# Side-chain replacements in a nanobody against FN3con

The target was FN3con, with the sequence: MHHHHHHLVPRGSPSPPGNLRVTDVTSTSVTLSWEPPPGPITGYRVEYREAGGEWKEVTVPGSETSYTVTGLKPGTEYEFRVRAVNGAGEGPPSSVSVTT

The starting nanobody, numbered sequentially along its chain, was: QVQLVESGGGLVQAGGSLRLSCAASGFTVSRHDMHWYRQAPGKEREWVAAIIFTDGDTHYADSVKGRFTISRDNAKNTVYLQMNSLKPEDTAVYYCNVNIQPRIGTARTYWGQGTQVTVSA

Structure prediction before any mutation:
């Protein structure tokens, strides 16, 4: 009987999402788009703040590669981060900033 | 215009060290995530390390954790990759990378020309 020697190689958290970009900006909203990092992705964490402020976060399904953040102040610089999540955990972010 | 110029590559024996530099112009390194990638012949380019502009946090691929350190010198507008305990599998062309999002319009991804690192057994 042939046995497969199955090495459970720890698969690390994902790499940063690729090509993070702003695809739309209004006075009160920002739309982010990105590319999945290699491997299966179960979700994304989108974090945002006024520059220097407290982080807020939302969870996005892994089937999505875009998200629109609303309720923002006009004329205000915001920082955004997106992290990919897989079965091993949450990876490092990619970041952008933009002014509404 | 955005430009990234890597330097500091070379030939080194296994166990040795090198420090790579990425001199940037046309943007401010402290305002953007800065990355190192590498590509060995016949392989896909792989992510190595990042320094994230929002908090200055650093991140590493599992294959280099504990051996490589990314840093920046904001006064020189330069990013570094300190590579210690080098292994033959670290042999690759190393690239500095930035993604720049203008206020409006299409983000652009910029790469340097690369610097060759060769680690002999």
């Amino acid at each position: 009987m042939h046995h497969h020697h199955h090495h459970l190689v720890p698969r690390g958290s994902p790499s940063p999402p690729g090509n993070l970009r702003v695809t739309d900006v209004t006075s009160t909203s920002v739309t982010l788009s990105w590319e999945p990092p290699p491997g299966p992705i179960t979700g994304y964490r989108v974090e945002y703040r006024e520059a220097g402020g407290e982080w807020k976060e939302v969870t996005v399904p892994g089937s999505e590669t875009s998200y629109t953040v609303t309720g923002l102040k006009p004329g205000t610089e915001y920082e955004f981060r997106v992290r990919a999540v897989n079965g091993a955990g949450e990876g490092p972010p990619s970041s952008v900033s933009v002014t509404t | 215009q955005v430009q990234l110029v890597e330097s500091g590559g070379g030939l080194v024996q296994a166990g040795g060290s090198l420090r790579l530099s990425c001199a940037a112009s046309g943007f401010t390194v402290s305002r953007h995530d800065m990355h190192w990638y590498r590509q060995a012949p016949g392989k896909e380019r792989e992510w190595v390390a990042a320094i994230i502009f929002t908090d200055g946090d650093t991140h590493y691929a599992d294959s280099v954790k504990g051996r490589f350190t990314i840093s920046r010198d904001n006064a020189k507008n330069t990013v570094y990759l300190q590579m210690n305990s080098l292994k033959p599998e670290d042999t690759a062309v190393y690239y500095c990378n930035v993604n720049i999002q203008p206020r409006i319009g299409t983000a652009r991804t910029y790469w340097g020309q690369g610097t060759q690192v060769t680690v002999s057994a």

All structures and changes in binding described here were predicted by computation, and none was measured.

## Round 1: I52L/D57E/I104L

The triple replacement I52L/D57E/I104L gave a predicted gain over the starting design and became the current lead. In the binder's CDR2, Asp57 had made no lasting contact, whereas Glu57, longer by a methylene group, formed a salt bridge with target Arg81. The backbone of binder Thr54 also gained a hydrogen bond to that arginine. Leu52 rested against target Pro93 as isoleucine had, and CDR3 position 104 had no stable contact before or after. The salt bridge is a plausible source of the gain, although no replacement was tested alone.

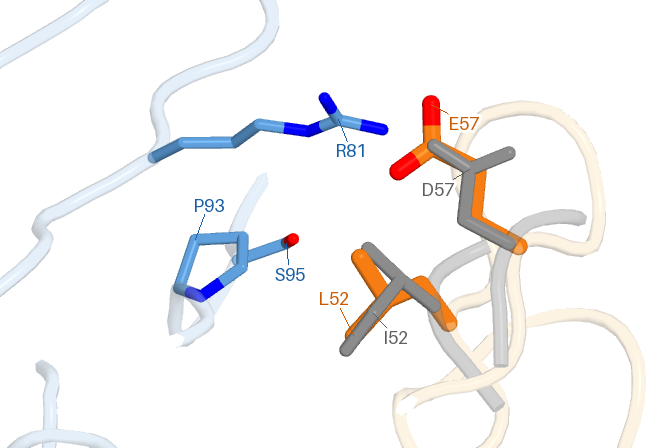
I52L and D57E near target Arg81, Pro93 and Ser95, with old side chains in gray, new ones in orange and target residues in blue. Throughout, dashed lines are the polar contacts of just the one model drawn; the discussion ignores those that don't recur across predictions.

## Round 2: H35Y/D55S/A107R

Predicted affinity decreased sharply with H35Y/D55S/A107R. In CDR1, Tyr35 kept the histidine's contact with target Pro16 and added hydrogen bonds to target Pro93 and Ser94. However, binder Ser55 gave up the aspartate's salt bridge with target Arg49, and neighbouring Thr54 lost its hydrogen bonds to target Arg81. In CDR3, Arg107 brought a positive charge close to target Arg21. Lost attraction and added repulsion probably outweighed the new bonds, and the lead was retained.

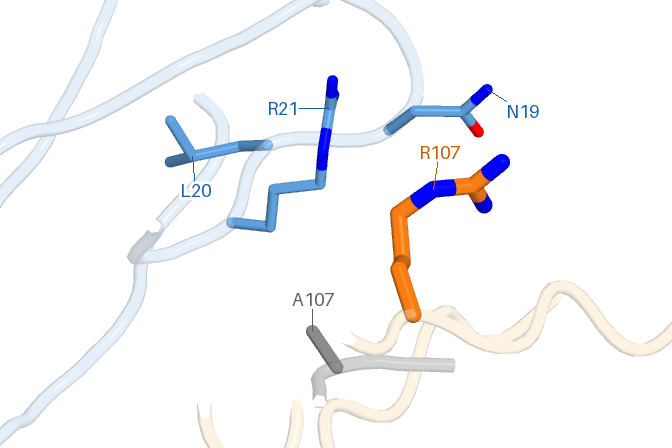
A107R beside target Asn19, Leu20 and Arg21.

## Round 3: T54P

The CDR2 replacement T54P ranked far lower than the current lead. Threonine had lain against target Trp55 and Glu79 and hydrogen-bonded to target Arg81 through its backbone and side chain. Proline only grazed target Arg49 and Glu79, and binder Asp55 lost its salt bridge. Proline has no hydroxyl and restricts the backbone, so it may have disturbed the loop's shape as well as its chemistry.

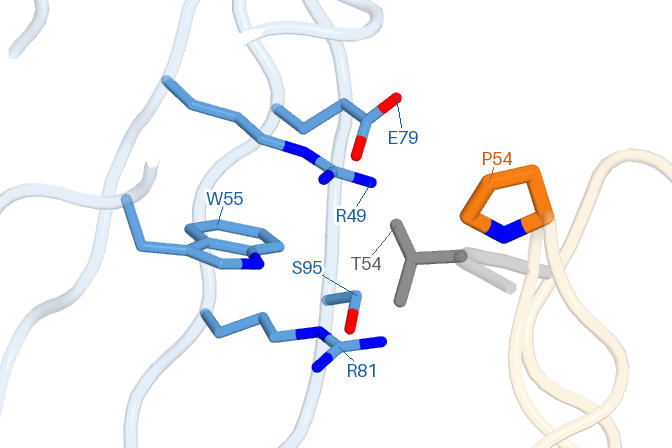
T54P among target Arg49, Trp55, Glu79 and Arg81.

## Round 4: D33S

D33S, in CDR1, caused a large predicted loss. Binder Asp33 had sat against target Ser95, hydrogen-bonding to its backbone and side chain. With serine there, the nanobody could not be placed reliably on the target. A short, neutral side chain probably lacked the reach and accepting capacity of the carboxylate.

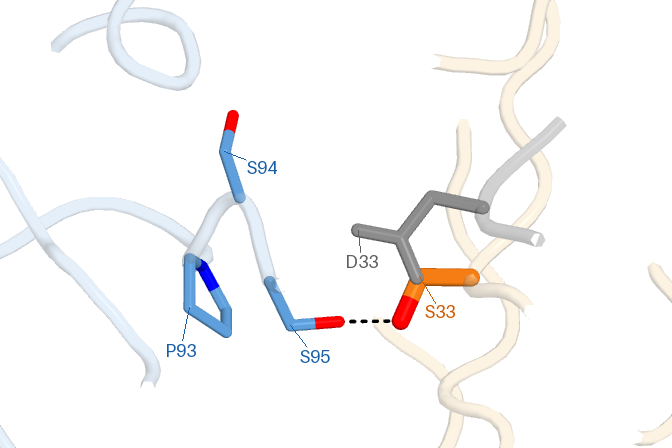
D33S with target Pro93, Ser94 and Ser95.

## Round 5: D33E/L52I/N99H

With D33E/L52I/N99H, predicted binding was greatly reduced, and no dependable arrangement of the complex emerged. In the lead, binder Asp33 held target Ser95, Leu52 met target Pro93, and Asn99 in CDR3 touched target Asn19 while bonding to the backbone of target Leu20. Isoleucine at 52 had been accommodated in the starting design, so suspicion falls on the longer acid at 33 or the ring at 99, whose effects could not be separated.

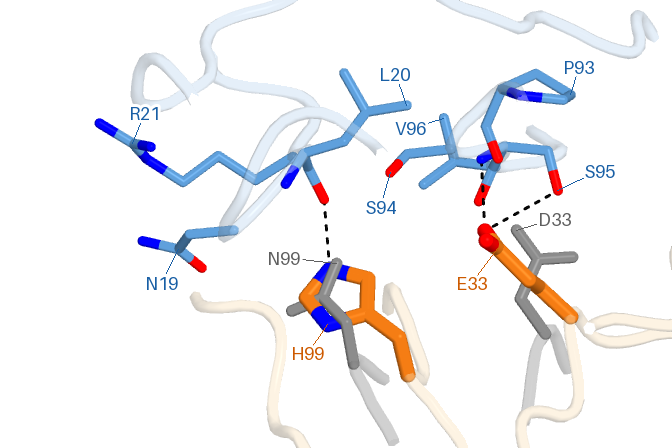
D33E and N99H with target Asn19, Leu20 and Ser95 and their neighbours.

## Round 6: F53V

The modelled interface deteriorated markedly with F53V. The phenylalanine ring in CDR2 had covered Ser95, Val96 and Ser97 along a target strand, whereas valine scarcely reached Ser95. Binder Thr54 also lost its hold on target Glu79 and Arg81. The broad ring seems to have provided a packing surface while helping to position its neighbour.

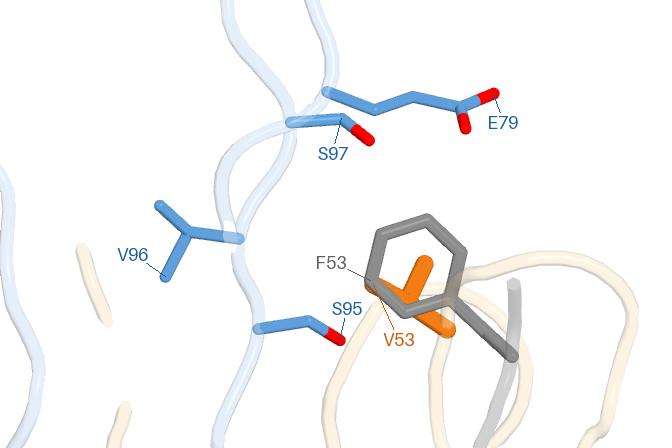
F53V beside target Glu79, Ser95, Val96 and Ser97.

## Round 7: A107V

A107V increased predicted affinity and was carried forward. Alanine had contacted only target Arg21, while valine reached target Asn19 too. Elsewhere in CDR3, Gln101 gained contact with target Arg21, Leu104 met target Val22, and Gly105 formed a main-chain hydrogen bond with that same valine, although Asn99 lost its bond to target Leu20. A little more nonpolar bulk, without the charge of the arginine in round 2, apparently seated the loop better along this strand.

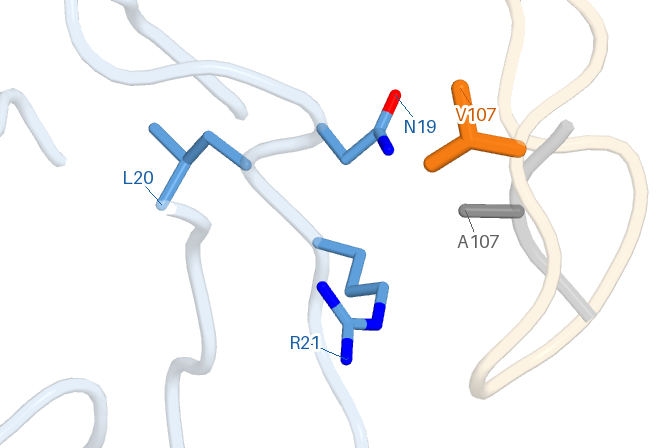
A107V next to target Asn19, Leu20 and Arg21.

## Round 8: L104R

A large predicted loss followed when L104R was made in the new lead. Binder Leu104 had nestled against target Val22 and Val25, but arginine found no steady partner, and the main-chain bond between binder Gly105 and target Val22 disappeared. Valines offer little to compensate a charged group for leaving water, which may explain why this part of CDR3 let go.

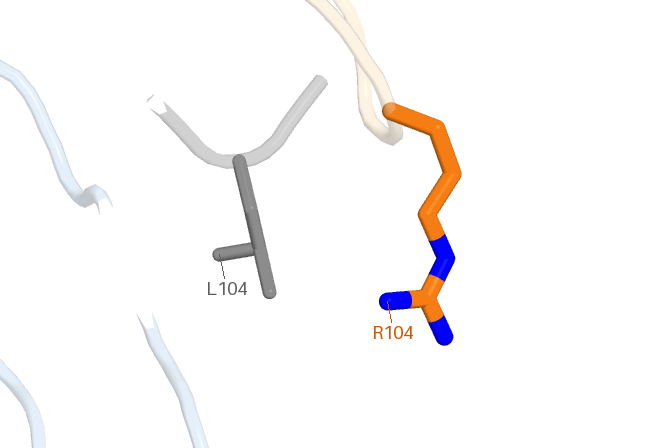
L104R, with the old binder laid onto the new pose and no target residue near enough to be drawn.

## Round 9: F53Y

F53Y ranked far below the current lead. Tyrosine kept the packing against target Ser95 and Val96, and hydrogen-bonded to target Ser97 where phenylalanine had simply packed. Meanwhile, the backbone of binder Thr54 lost its bond to target Arg81. These contacts do not readily explain so large a drop, though fitting the extra hydroxyl may have displaced CDR2.

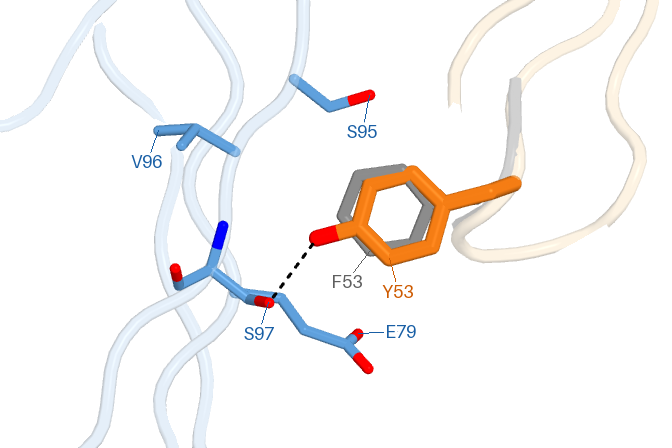
F53Y with target Glu79, Ser95, Val96 and Ser97.

## Round 10: G105R

Predicted binding was essentially unchanged by G105R, and the lead kept its glycine. Binder Arg105 preserved the main-chain bond with target Val22, and also lay against target Thr23 and bonded to its backbone. The cost of ordering a long, flexible side chain may have cancelled the value of these additions.

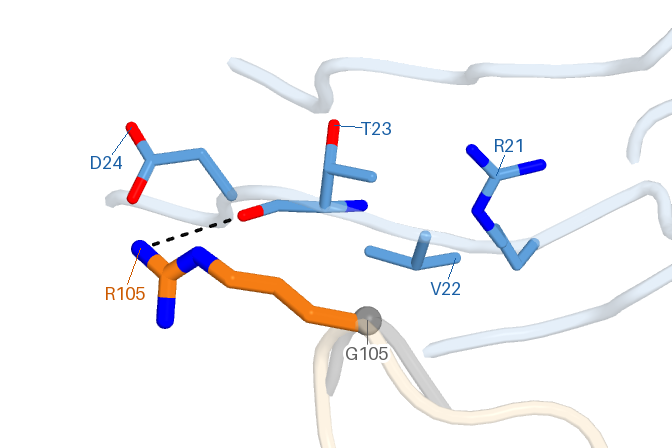
G105R along target Arg21, Val22, Thr23 and Asp24.

## Round 11: L52F/Q101V/V107H

The combination L52F/Q101V/V107H sharply reduced predicted binding and left the nanobody's placement uncertain. Binder Gln101 had lain against target Arg21 and Val22 and hydrogen-bonded to the latter's backbone, which a valine side chain cannot do. The other replacements put rings where aliphatic side chains had met target Pro93, Asn19 and Arg21. Either the missing bond or crowding could have contributed.

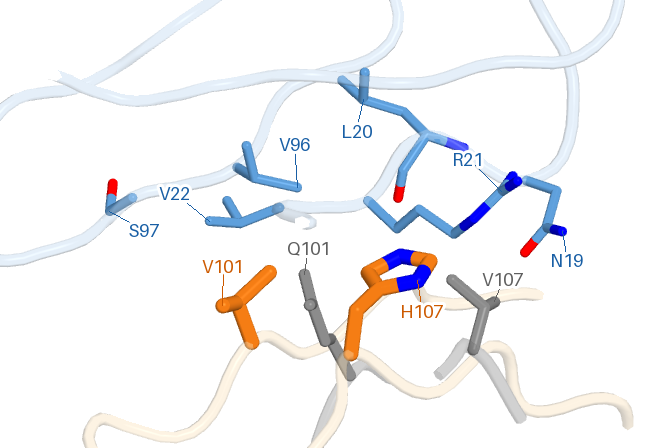
Q101V and V107H near target Asn19, Arg21, Val22 and Val96.

## Round 12: L52F/Q101D/G105A

L52F/Q101D/G105A produced a large predicted loss, with no trustworthy bound structure. Aspartate at binder position 101 is shorter than glutamine and lacks its amide donor for the backbone of target Val22. Alanine at 105 seems a less likely cause, since arginine had been tolerated there. Because this round and the previous one shared L52F, neither isolated the importance of Gln101.

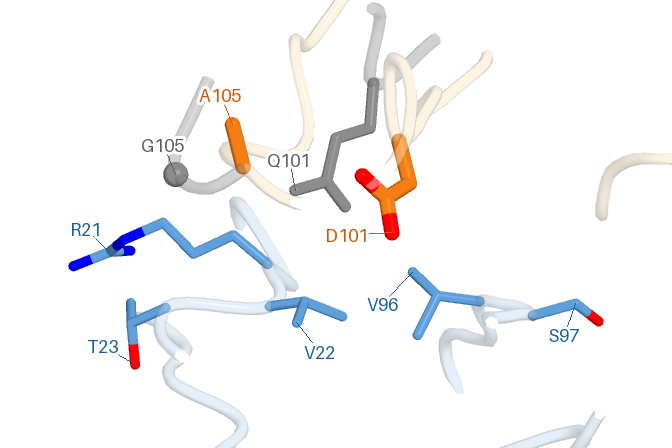
Q101D and G105A near target Arg21, Val22, Thr23 and Val96.

## Round 13: L52T

Predicted affinity decreased with L52T. Leucine had fitted against the ring of target Pro93, but the smaller, more polar threonine only brushed that residue and target Ser95. Contacts across CDR2 shifted: Thr54 traded its hydrogen bonds to target Arg81 for a backbone bond to target Arg49, and binder Asp55 gained links to target Trp55 and Arg81. These new polar contacts apparently fell short of replacing what was lost.

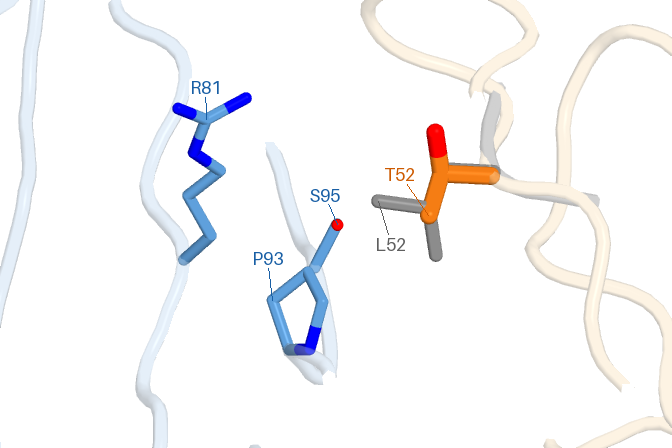
L52T beside target Arg81, Pro93 and Ser95.

## Round 14: D33H

D33H ranked much lower than the current lead, and its binding geometry could not be assigned with confidence. Histidine is bulkier than aspartate and lacks its negative charge, so it probably could not reproduce the hydrogen bonds to target Ser95. Together with the serine and glutamate variants, this suggests a need for both the carboxylate and its particular reach.

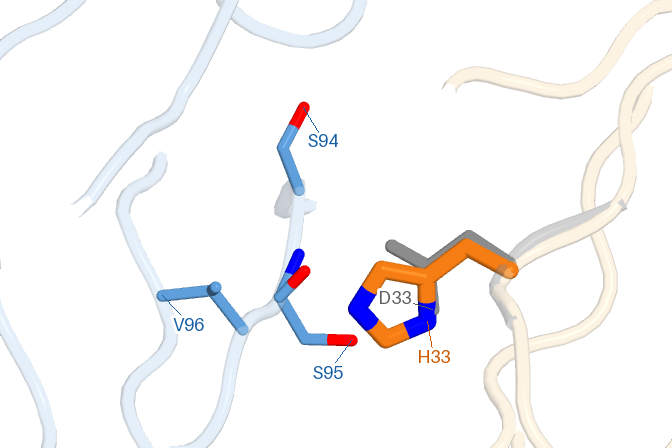
D33H, with the variant laid onto the earlier design's pose, near target Ser94, Ser95 and Val96.

## Round 15: D55W

With D55W, the modelled interface deteriorated severely. The binder's aspartate had formed a salt bridge with target Arg49, which the tryptophan hardly touched. Binder Thr54 gained a hydrogen bond to target Glu79 but lost its contact with target Trp55 and its backbone bond to target Arg81. As with serine in round 2, removing the negative charge beside the target's arginines seems to have unsettled CDR2.

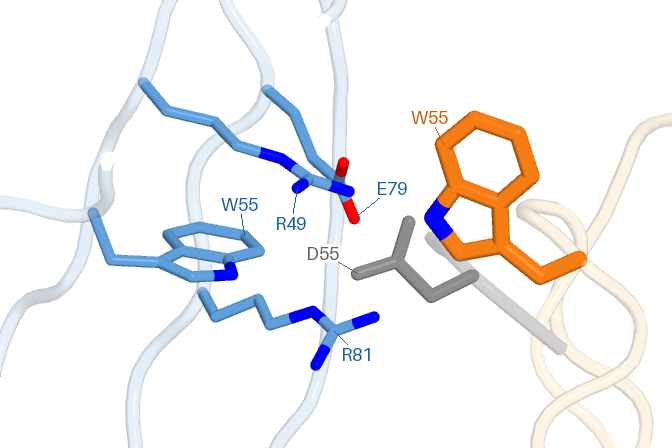
The binder's D55W among target Arg49, Trp55, Glu79 and Arg81.

## Round 16: N99E

Predicted binding was improved by N99E, which joined the current lead. Binder Asn99 had lacked a stable contact since A107V was adopted. Glutamate hydrogen-bonded to the backbone of target Asn19, and further along CDR3, Leu104 gained contact with target Thr23. The longer side chain probably spanned a gap that asparagine no longer bridged, offering a carboxylate well suited to a backbone NH group.

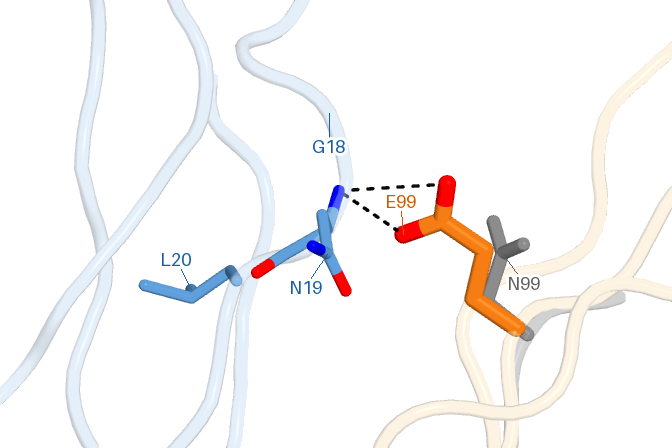
N99E beside target Gly18, Asn19 and Leu20.

## Round 17: F53L/T54F/Q101Y

Against the updated lead, F53L/T54F/Q101Y gave a large predicted loss. Binder Leu53 touched target Glu79, Ser95 and Val96 but no longer Ser97, and Phe54 lacked the threonine's hydrogen bonds to target Arg81. Binder Tyr101 left target Arg21 and Val22 for Val96 and Ser97. Binder Arg31 and Arg103 found new partners in target Glu77 and Thr99, respectively, while binder His35 lost target Pro16. Such scattered changes suggest that the whole nanobody shifted into a less favorable position.

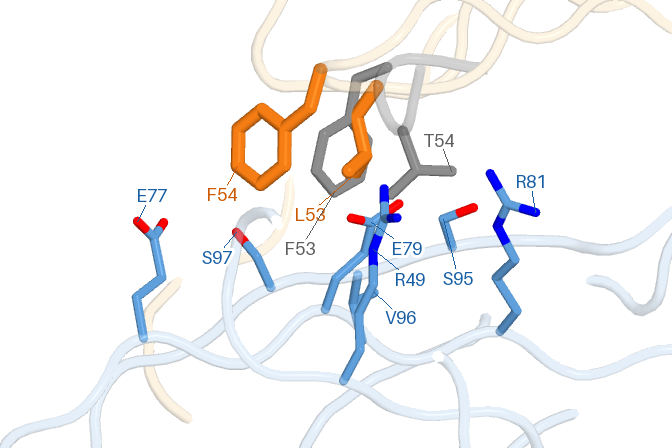
T54F and F53L with target Glu79, Arg81, Ser95, Val96 and Ser97.

## Round 18: L52H

L52H decreased predicted affinity steeply. Histidine still lay against target Pro93, as leucine had, but binder Thr54 lost its hydrogen bonds to target Arg81. Threonine at 52 had cost the same bonds, which suggests that a sizeable aliphatic side chain here helps align the rest of CDR2.

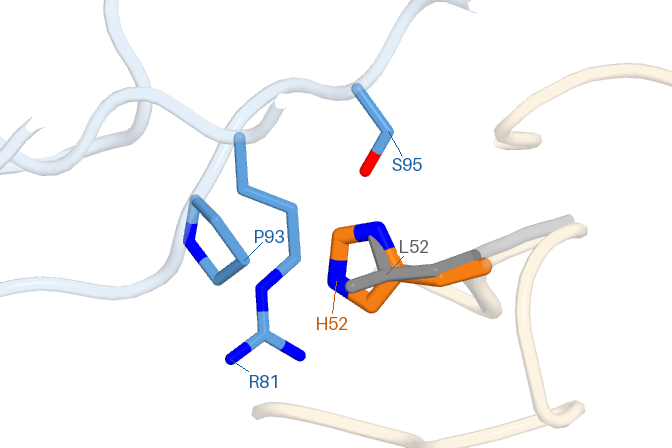
L52H next to target Arg81, Pro93 and Ser95.

## The final design and what the predictions favor

The best design was the lead from round 16, carrying I52L/D57E/N99E/I104L/A107V. It ranked far higher than the starting nanobody, and its interface was predicted with confidence.

Its sequence was: QVQLVESGGGLVQAGGSLRLSCAASGFTVSRHDMHWYRQAPGKEREWVAAILFTDGETHYADSVKGRFTISRDNAKNTVYLQMNSLKPEDTAVYYCNVEIQPRLGTVRTYWGQGTQVTVSA

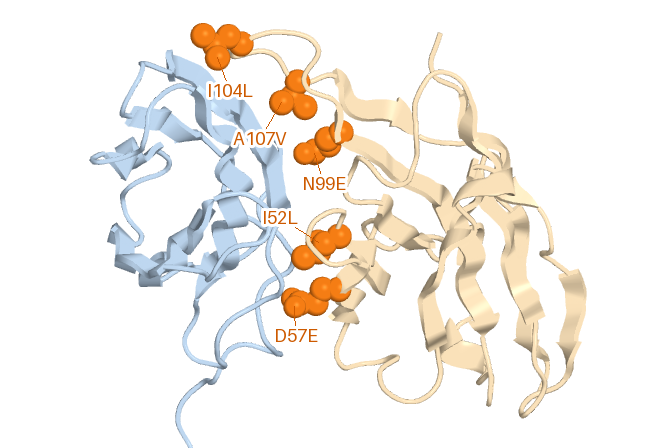
The whole final complex, with the target in pale blue, the binder in pale orange and side chains that differ from the start as orange spheres.

The predictions favor a binder that closely fits the target stretch from Pro93 to Ser97, using aspartate at 33 for hydrogen bonding, phenylalanine at 53 to cover the strand, and an aliphatic residue such as leucine at 52 against the proline. Nearby, target Arg49 and Arg81 are best met by threonine at 54 and acids at 55 and 57, although Glu57 was never tested alone. Binder His35, Trp47 and His59 lay against the target's proline-rich loops, but their individual contributions were not isolated.

Along target Asn19 to Thr23, the predictions favor a CDR3 that combines hydrogen bonds to the target backbone, from Glu99, Gln101 and the main chain at 105, with nonpolar packing from Leu104 and Val107. Position 105 accommodated either glycine or arginine.

They argue against replacing Asp33 or Phe53 even with similar residues, and against polar side chains at 52, proline at 54, loss of the acid at 55, and arginine at 104 and possibly 107. Added hydrogen bonds gave no predicted benefit in variants that disturbed the bonding between binder Thr54 and target Arg81.